The target was a mannose-6-phosphate isomerase-like protein (cupin superfamily) from Pseudomonadota.

Target sequence: MSMRLPRAAIARVPDGTRIVSVERMSRAFIKYHLDDGRAVHRFKMEEPHATPHDHPWSFDTEILDGGYVEEVFHLDPSGGWHSELVHRLPGETYHLDATHIHRIVELPTGDCWTLVRAGPHTRETRFWRFGDVVQSRAWHDRRWKRLG

Starting minibinder sequence: EIEPFDDSEVESEDGTSLSRKGNKVTLFEKGKLYDFNKIVNYDPKTRKLTLEQKIDGEIKVFVFKLPFSLDFFNYFF

Folding the sequences together gives this model.
């Protein structure tokens, strides 16, 4: 009973599951890990300038409440890049590859709850910068490296 | 140099907790509190956490096996 479990989180876990740990990534981002390997994520945007990033695993997501708008980044064959906005709405389910590069740019209701199942850990998260030159860095390395 | 998100913490149902605040890492495990200077490594497959303590210029390295996986280095919306 040492974990802080708000009623809102308990109400959003699937029937027959139990929260086994709470991971507070920041004040705005909390992960509630379940006994079946899934997690309920809650996030509120407190920082308007999120850094584009990818993931150490692929994952399946269901939007439980609120939704979000993500900016998705694509590397062009020519060495450039482009991006698009994708709106994720309540009830939507989708799969994201570990290499999916994005940032959250908007929470239309100011709050978002998702149910997530991550695949195996296969790589390290990278942060990205998209300008005239595309750069990235491993999350644990402060040195930015040019792509190519 | 490891740059997880700002101050972060995890608490598990068995009472184990880990928090990171600035240059301090605090582990509570089996009723004991441990303080460290930084996280050296975390292997999610084995759940082994490698921690470093620097006292009087000497570096000591400790390994703990956690009852949970950590994602705290992944700030994803």
């Amino acid at each position: 009973m040492s974990m802080r479990l708000p009623r809102a989180a308990i109400a959003r876990v699937p029937d027959g599951t139990r929260i086994v740990s709470v991971e507070r990534m920041s004040r705005a981002f909390i992960k509630y890990h379940l006994d079946d390997g899934r997690a309920v994520h809650r996030f509120k945007m407190e920082e308007p300038h999120a850094t584009p990033h990818d993931h150490p695993w692929s994952f399946d997501t269901e939007i439980l409440d609120g939704g979000y708008v993500e900016e998705v980044f694509h590397l062009d064959p020519s060495g450039g890049w482009h991006s698009e906005l994708v709106h994720r709405l309540p009830g939507e389910t989708y799969h994201l590859d570990a290499t999916h590069i994005h940032r959250i740019v908007e929470l239309p209701t100011g709050d978002c709850w998702t149910l997530v199942r991550a695949g195996p850990h296969t790589r390290e998260t990278r942060f990205w910068r998209f300008g005239d030159v595309v750069q990235s860095r491993a999350w644990h390395d402060r040195r930015w490296k040019r792509l190519g | 140099e490891i740059e997880p998100f700002d101050d972060s913490e995890v608490e598990s149902e068995d009472g184990t907790s880990l928090s990171r605040k600035g240059n301090k890492v605090t582990l509570f495990e089996k009723g004991k509190l441990y303080d460290f200077n930084k996280i050296v490594n975390y292997d999610p497959k084995t759940r082994k956490l490698t921690l470093e303590q620097k006292i009087d210029g000497e570096i000591k390295v400790f390994v703990f096996k956690l009852p949970f996986s950590l994602d705290f280095f992944n700030y994803f919306f």

All structures and binding effects here were computed rather than measured, and they may be mistaken.

## Variant 1

With E11D and E13Y, predicted binding went down sharply. In the parent, binder E11 and E13 formed salt bridges with target R4 and R18, and backbone hydrogen bonds with target V22 and V20. The variant could not be placed reliably, perhaps because shortening one acid and removing the other undermined this pairing.

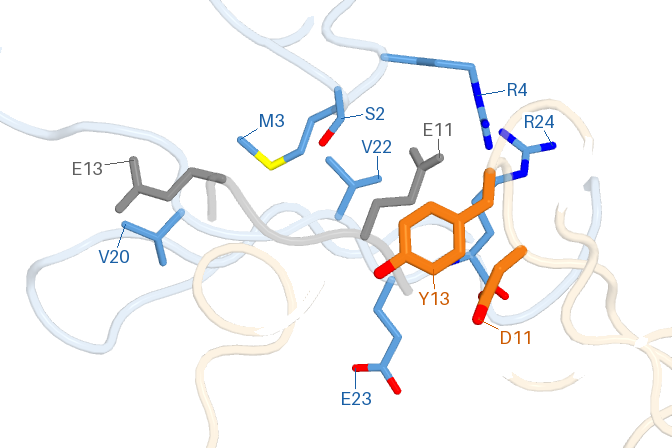
E11D and E13Y overlaid on the parent's pose near target M3, R4 and V20, with old side chains gray, new ones orange and target residues blue. These views use one predicted model apiece and draw its polar contacts as dashes; the text goes by what most predictions agree on, which may be fewer bonds.

## Variant 2

Following E3L and S69R, the target was predicted to be bound better than by the parent. Binder position 3 traded a salt bridge with target R137 for a glancing contact with W139. Binder S69 had only grazed target E23, whereas R69 lay against target H33. Arginine's reach may have helped, although neither mutation was tested alone. Both were carried forward.

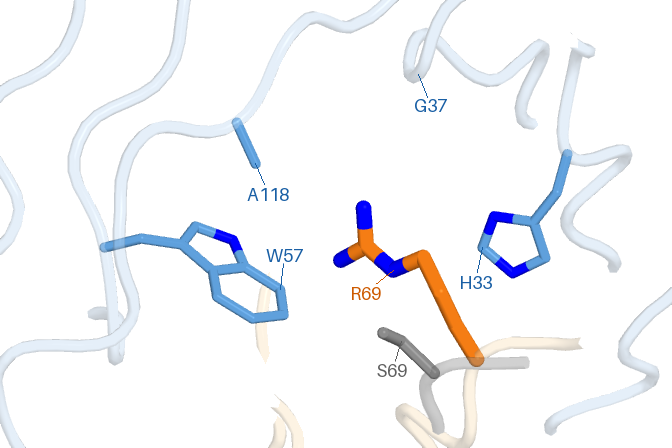
S69R beside target H33, G37, W57 and A118.

## Variant 3

According to the structural model, P44V with F68T decreased binding. Binder V44 met target H121 as the proline had, and position 68 stayed in marginal contact around target S21. These contacts explained little; losing a rigid proline or a large aromatic may have unsettled the binder's own loops.

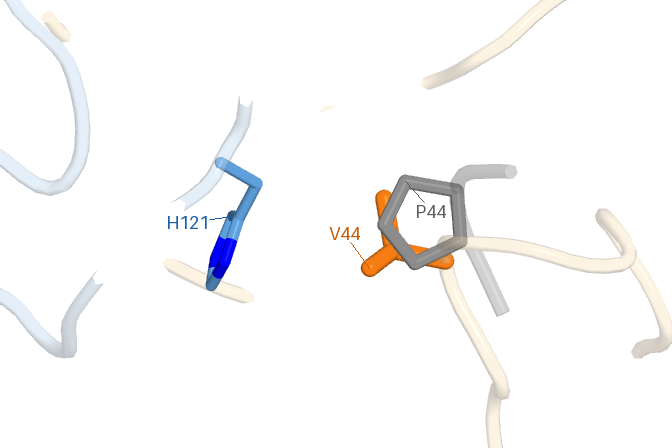
P44V beside target H121.

## Variant 4

With E1Q and R69Y, modelled binding came out weaker than the parent's. Binder Q1 lost a faint contact with target R142, while Y69 still rested on target H33, suggesting that touching this histidine was not enough. Nearby, binder F72 left target M25, while binder L70, F76 and F77 gained contacts with target E23, H53 and H102, respectively.

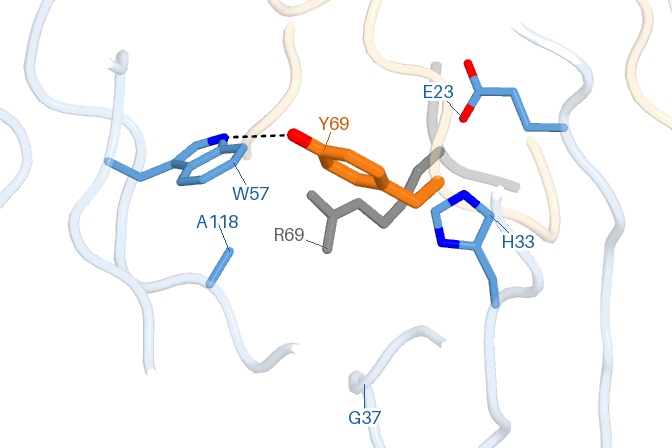
R69Y among target E23, H33 and W57.

## Variant 5

The predicted affinity conferred by V10D and D71R trailed the parent's by a wide margin. Binder V10 had rested against target E23, and binder D71 had formed a salt bridge with target K31. No dependable pose emerged. Either mutation could have introduced repulsion, by setting an acid beside the glutamate or a base beside the lysine.

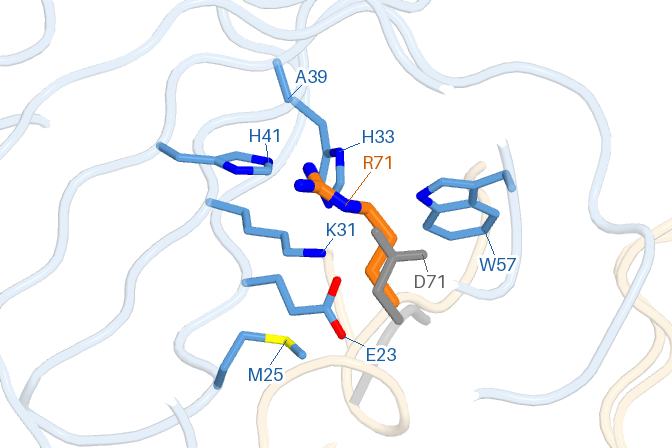
D71R overlaid on the parent's pose near target E23, M25 and K31.

## Variant 6

With the parent as the baseline, E13R lowered computed affinity. Binder R13 kept the backbone hydrogen bond to target V20 and added a hydrogen bond to the backbone of target I19. However, the salt bridge with target R18 became a meeting of positive charges, which probably outweighed that gain.

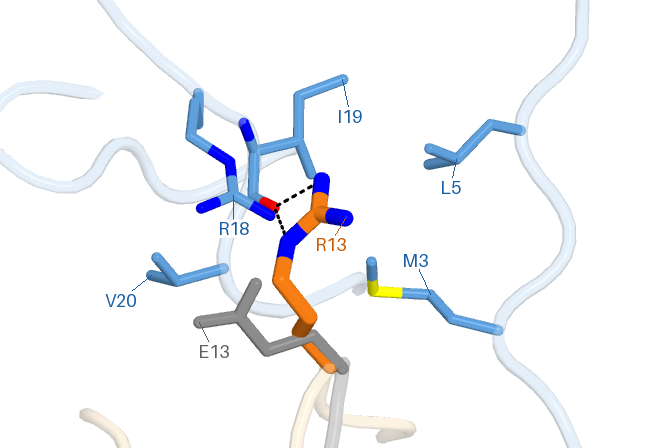
E13R beside target M3, R18, I19 and V20.

## Variant 7

With S8D and S12W, expected binding fell steeply. Binder position 8 still only brushed target R24 and M25. Binder W12 pressed on target S21, which the serine had scarcely reached, and binder F68 gained target V20, but F72 lost target M25. The added bulk or charge may have shifted the interface.

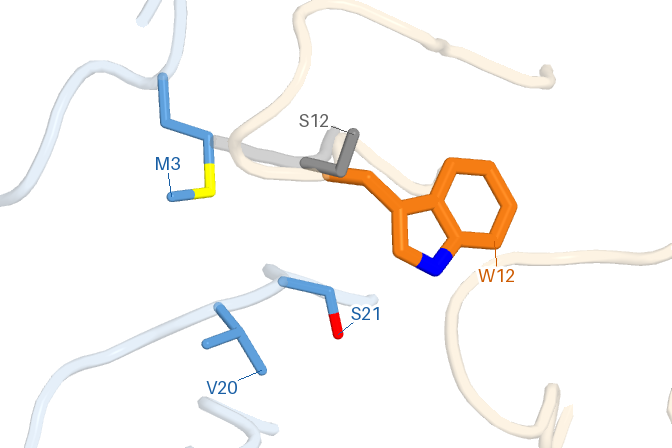
S12W beside target M3, V20 and S21.

## Variant 8

Following F5D and E9Q, the target was predicted to be bound about as well as by the parent. Binder position 5 gave up its packing with target M25, S26, F29 and P48, although neighbouring D6 picked up S26. Binder Q9 lost the salt bridge to target R24 but kept the backbone hydrogen bond, which may have mattered more. The parent was retained.

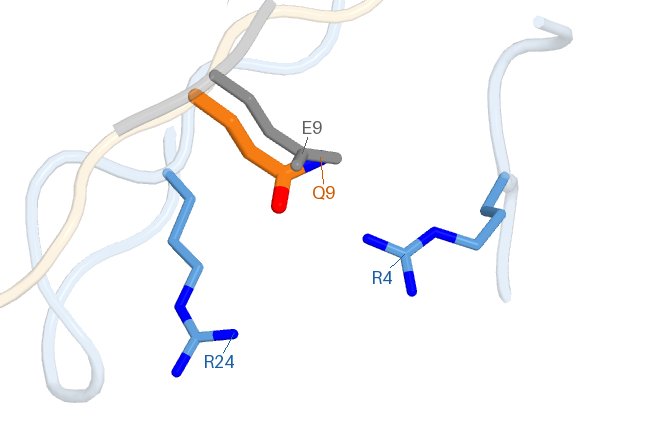
E9Q beside target R4 and R24.

## Variant 9

In the structural model, S8E greatly decreased binding. Binder S8 had made only light contact with target R24 and M25, yet the variant had no trustworthy pose. The contacts did not explain so large an effect; this strand position may tolerate extra size or negative charge poorly.

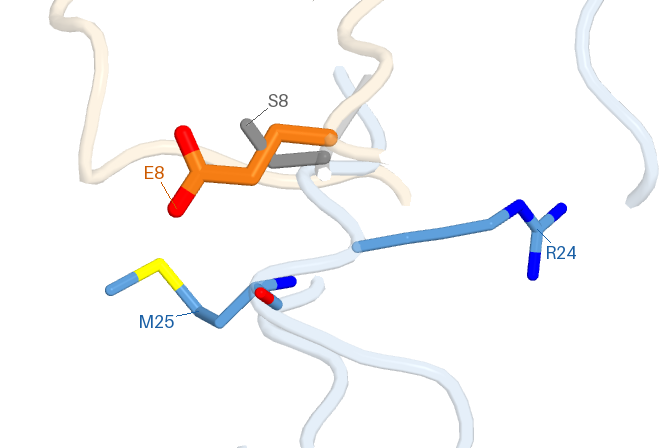
S8E overlaid on the parent's pose near target R24 and M25.

## Variant 10

With D71N and F77L, predicted binding came out far weaker than the parent's. Binder N71 kept a backbone hydrogen bond to target E23 but lost the K31 salt bridge and the packing with M25 and W57. Binder F77 had lacked a stable partner, whereas L77 nestled among target F29, F43, Y68 and I104. That gain apparently could not offset the losses, which included packing by binder E9 and F72.

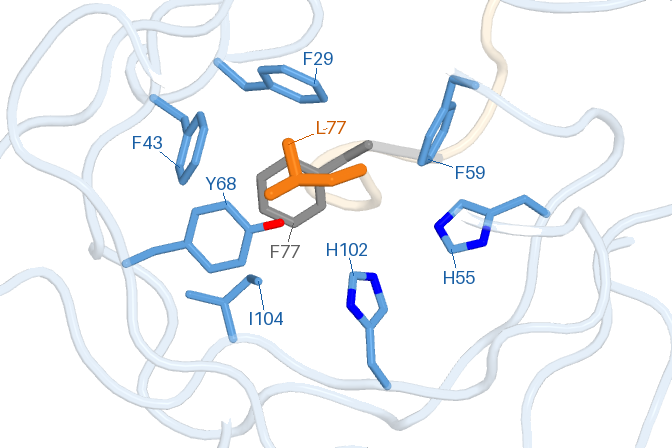
F77L among target F29, F43, Y68 and I104.

## Variant 11

The computed affinity conferred by L70E and F77Q fell far short of the parent's. Binder L70 had just skimmed target E23, and binder F77 had held no lasting contact. The variant's placement was uncertain. An acid near target E23, or the loss of hydrophobic groups shaping the loop, might have been responsible.

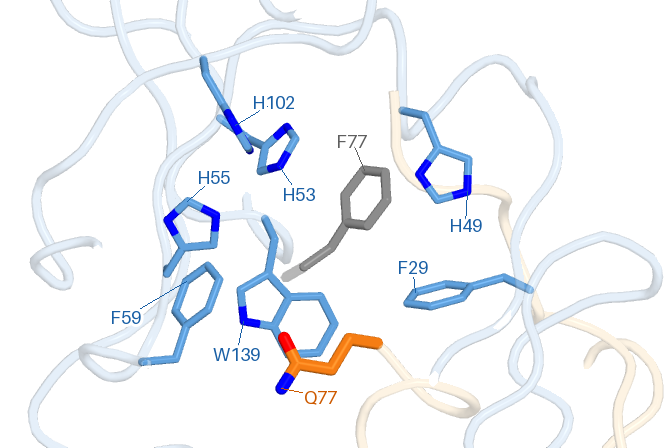
F77Q overlaid on the parent's pose near target F29, H53, H55 and H102.

## Variant 12

Relative to the parent, D71F with Y75F lowered predicted affinity drastically. No reliable pose was found. Binder F71 lacked the charge needed to pair with target K31, a plausible cause. Binder Y75 had bonded to target T125 through its backbone, so the cost of removing its hydroxyl was unclear.

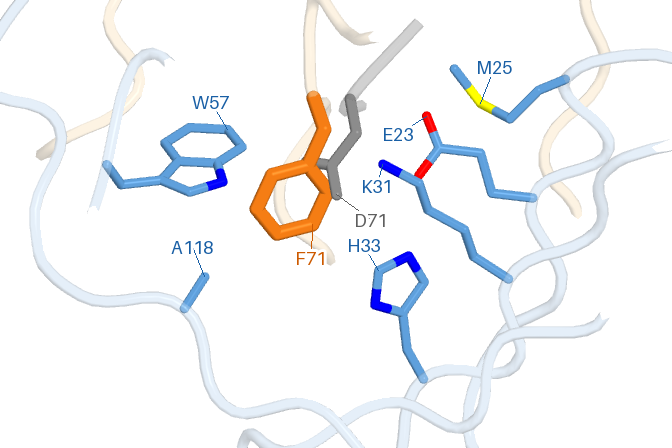
D71F near target E23, M25, K31 and W57.

## Variant 13

With E1Q and E29Y, predicted binding went up. Binder position 1 lost its slight contact with target R142, and binder position 29 had no persistent target contact before or after. The interface thus offered no explanation, though reduced negative charge or an effect on the fold was conceivable. Both mutations were carried forward.

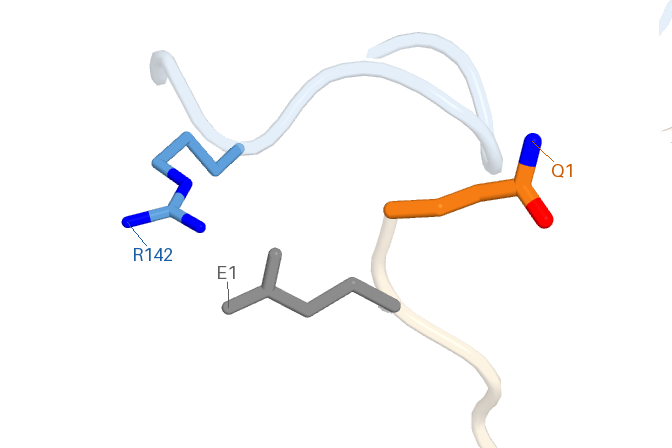
E1Q near target R142.

## Variant 14

Following S8A and R69S, the target was expected to be bound less well than by the new parent. Binder A8 grazed target R24 and M25 as serine had, while binder S69 no longer reached target H33. Elsewhere, binder E11 gained a salt bridge to target R24, and binder N74 replaced Y75 as a partner of target W139. The result fitted a useful role for R69 without isolating it.

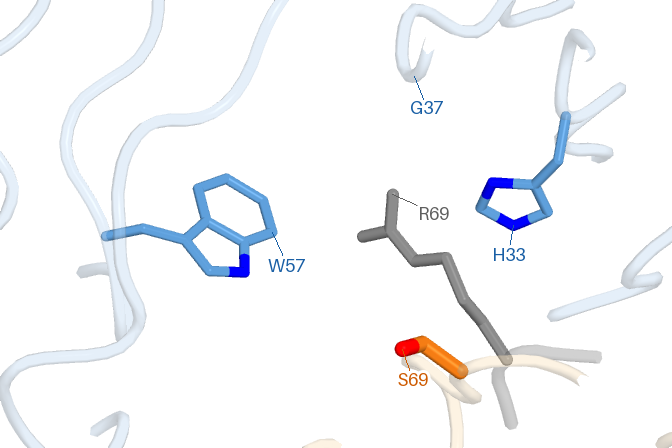
R69S near target H33, G37 and W57.

## Variant 15

According to the structural model, I2P increased binding. Binder I2 had leaned on target R142, whereas P2 lightly met target F127 and R137. At the chain's other end, F77 gained packing with target P48 and H49, while binder Y75 lost packing with target T125. Proline's restricted backbone may have helped the binder settle differently. The mutation was carried forward.

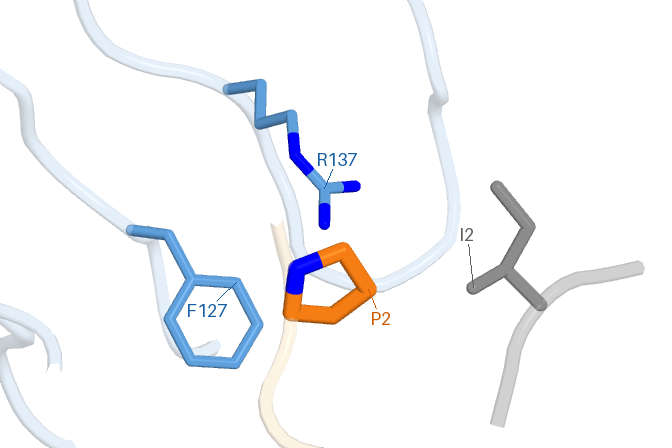
I2P near target F127 and R137, with the old binder overlaid on the new pose.

## Variant 16

With V10T and N74S, modelled binding came out much weaker than the parent's. Binder T10 still lay against target E23, while position 74 exchanged packing on target W139 for a backbone hydrogen bond to T125. Despite some new packing elsewhere, binder S8 lost its hydrogen bond to target M25 and binder E9 its salt bridge to target R24. Either mutation might have disturbed the strand's fit.

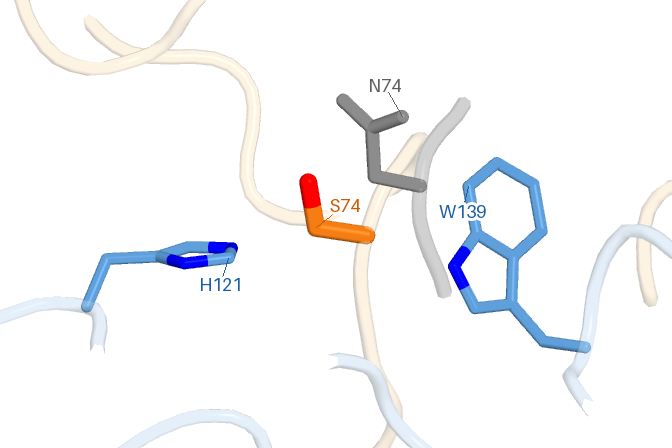
N74S near target H121 and W139.

## What the target wants

The best design overall was variant 15, which carried E1Q, I2P, E3L, E29Y and S69R. It was predicted to bind far better than the start, with a confidently modelled interface.

Final sequence: QPLPFDDSEVESEDGTSLSRKGNKVTLFYKGKLYDFNKIVNYDPKTRKLTLEQKIDGEIKVFVFKLPFRLDFFNYFF

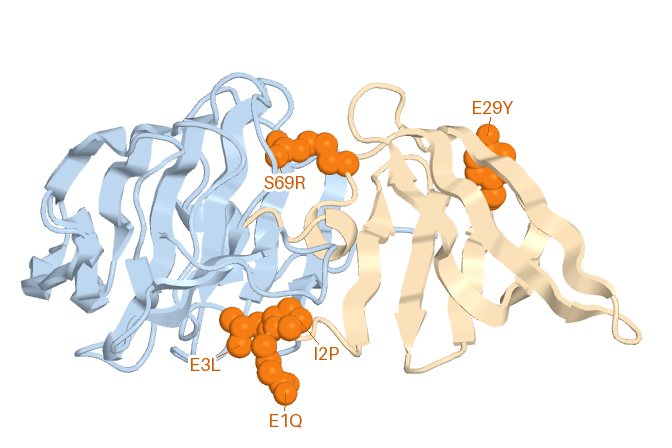
The final complex, with the target pale blue, the binder pale orange and side chains that differ from the start as orange spheres.

The predictions favored a binder whose residues 9, 11 and 13 paired backbone to backbone with target R24, V22 and V20, while their glutamates met target R24, R4 and R18. The case for an acid was clearest at position 13, and position 9 appeared more forgiving. Alongside these, the best design kept a small serine at 8 and valine at 10.

The binder's C-terminal loop carried most of the remaining interface. Here the predictions favored arginine at 69 against target H33 and aspartate at 71 against target K31, although that evidence came from paired mutations. Binder F72 covered target E23 and M25; F73, N74 and Y75 gathered on target W139; F76 met target P56 and W57; and F77 met target P48 and H49. Near the binder's N-terminus, proline was preferred to isoleucine at 2, while F5 seemed replaceable.

The predictions argued most directly against glutamate at binder position 8 and arginine at 13, and more tentatively against removing the acid at 71 or making position 10 polar. New packing did not reliably improve predicted binding when existing interactions were lost along with it.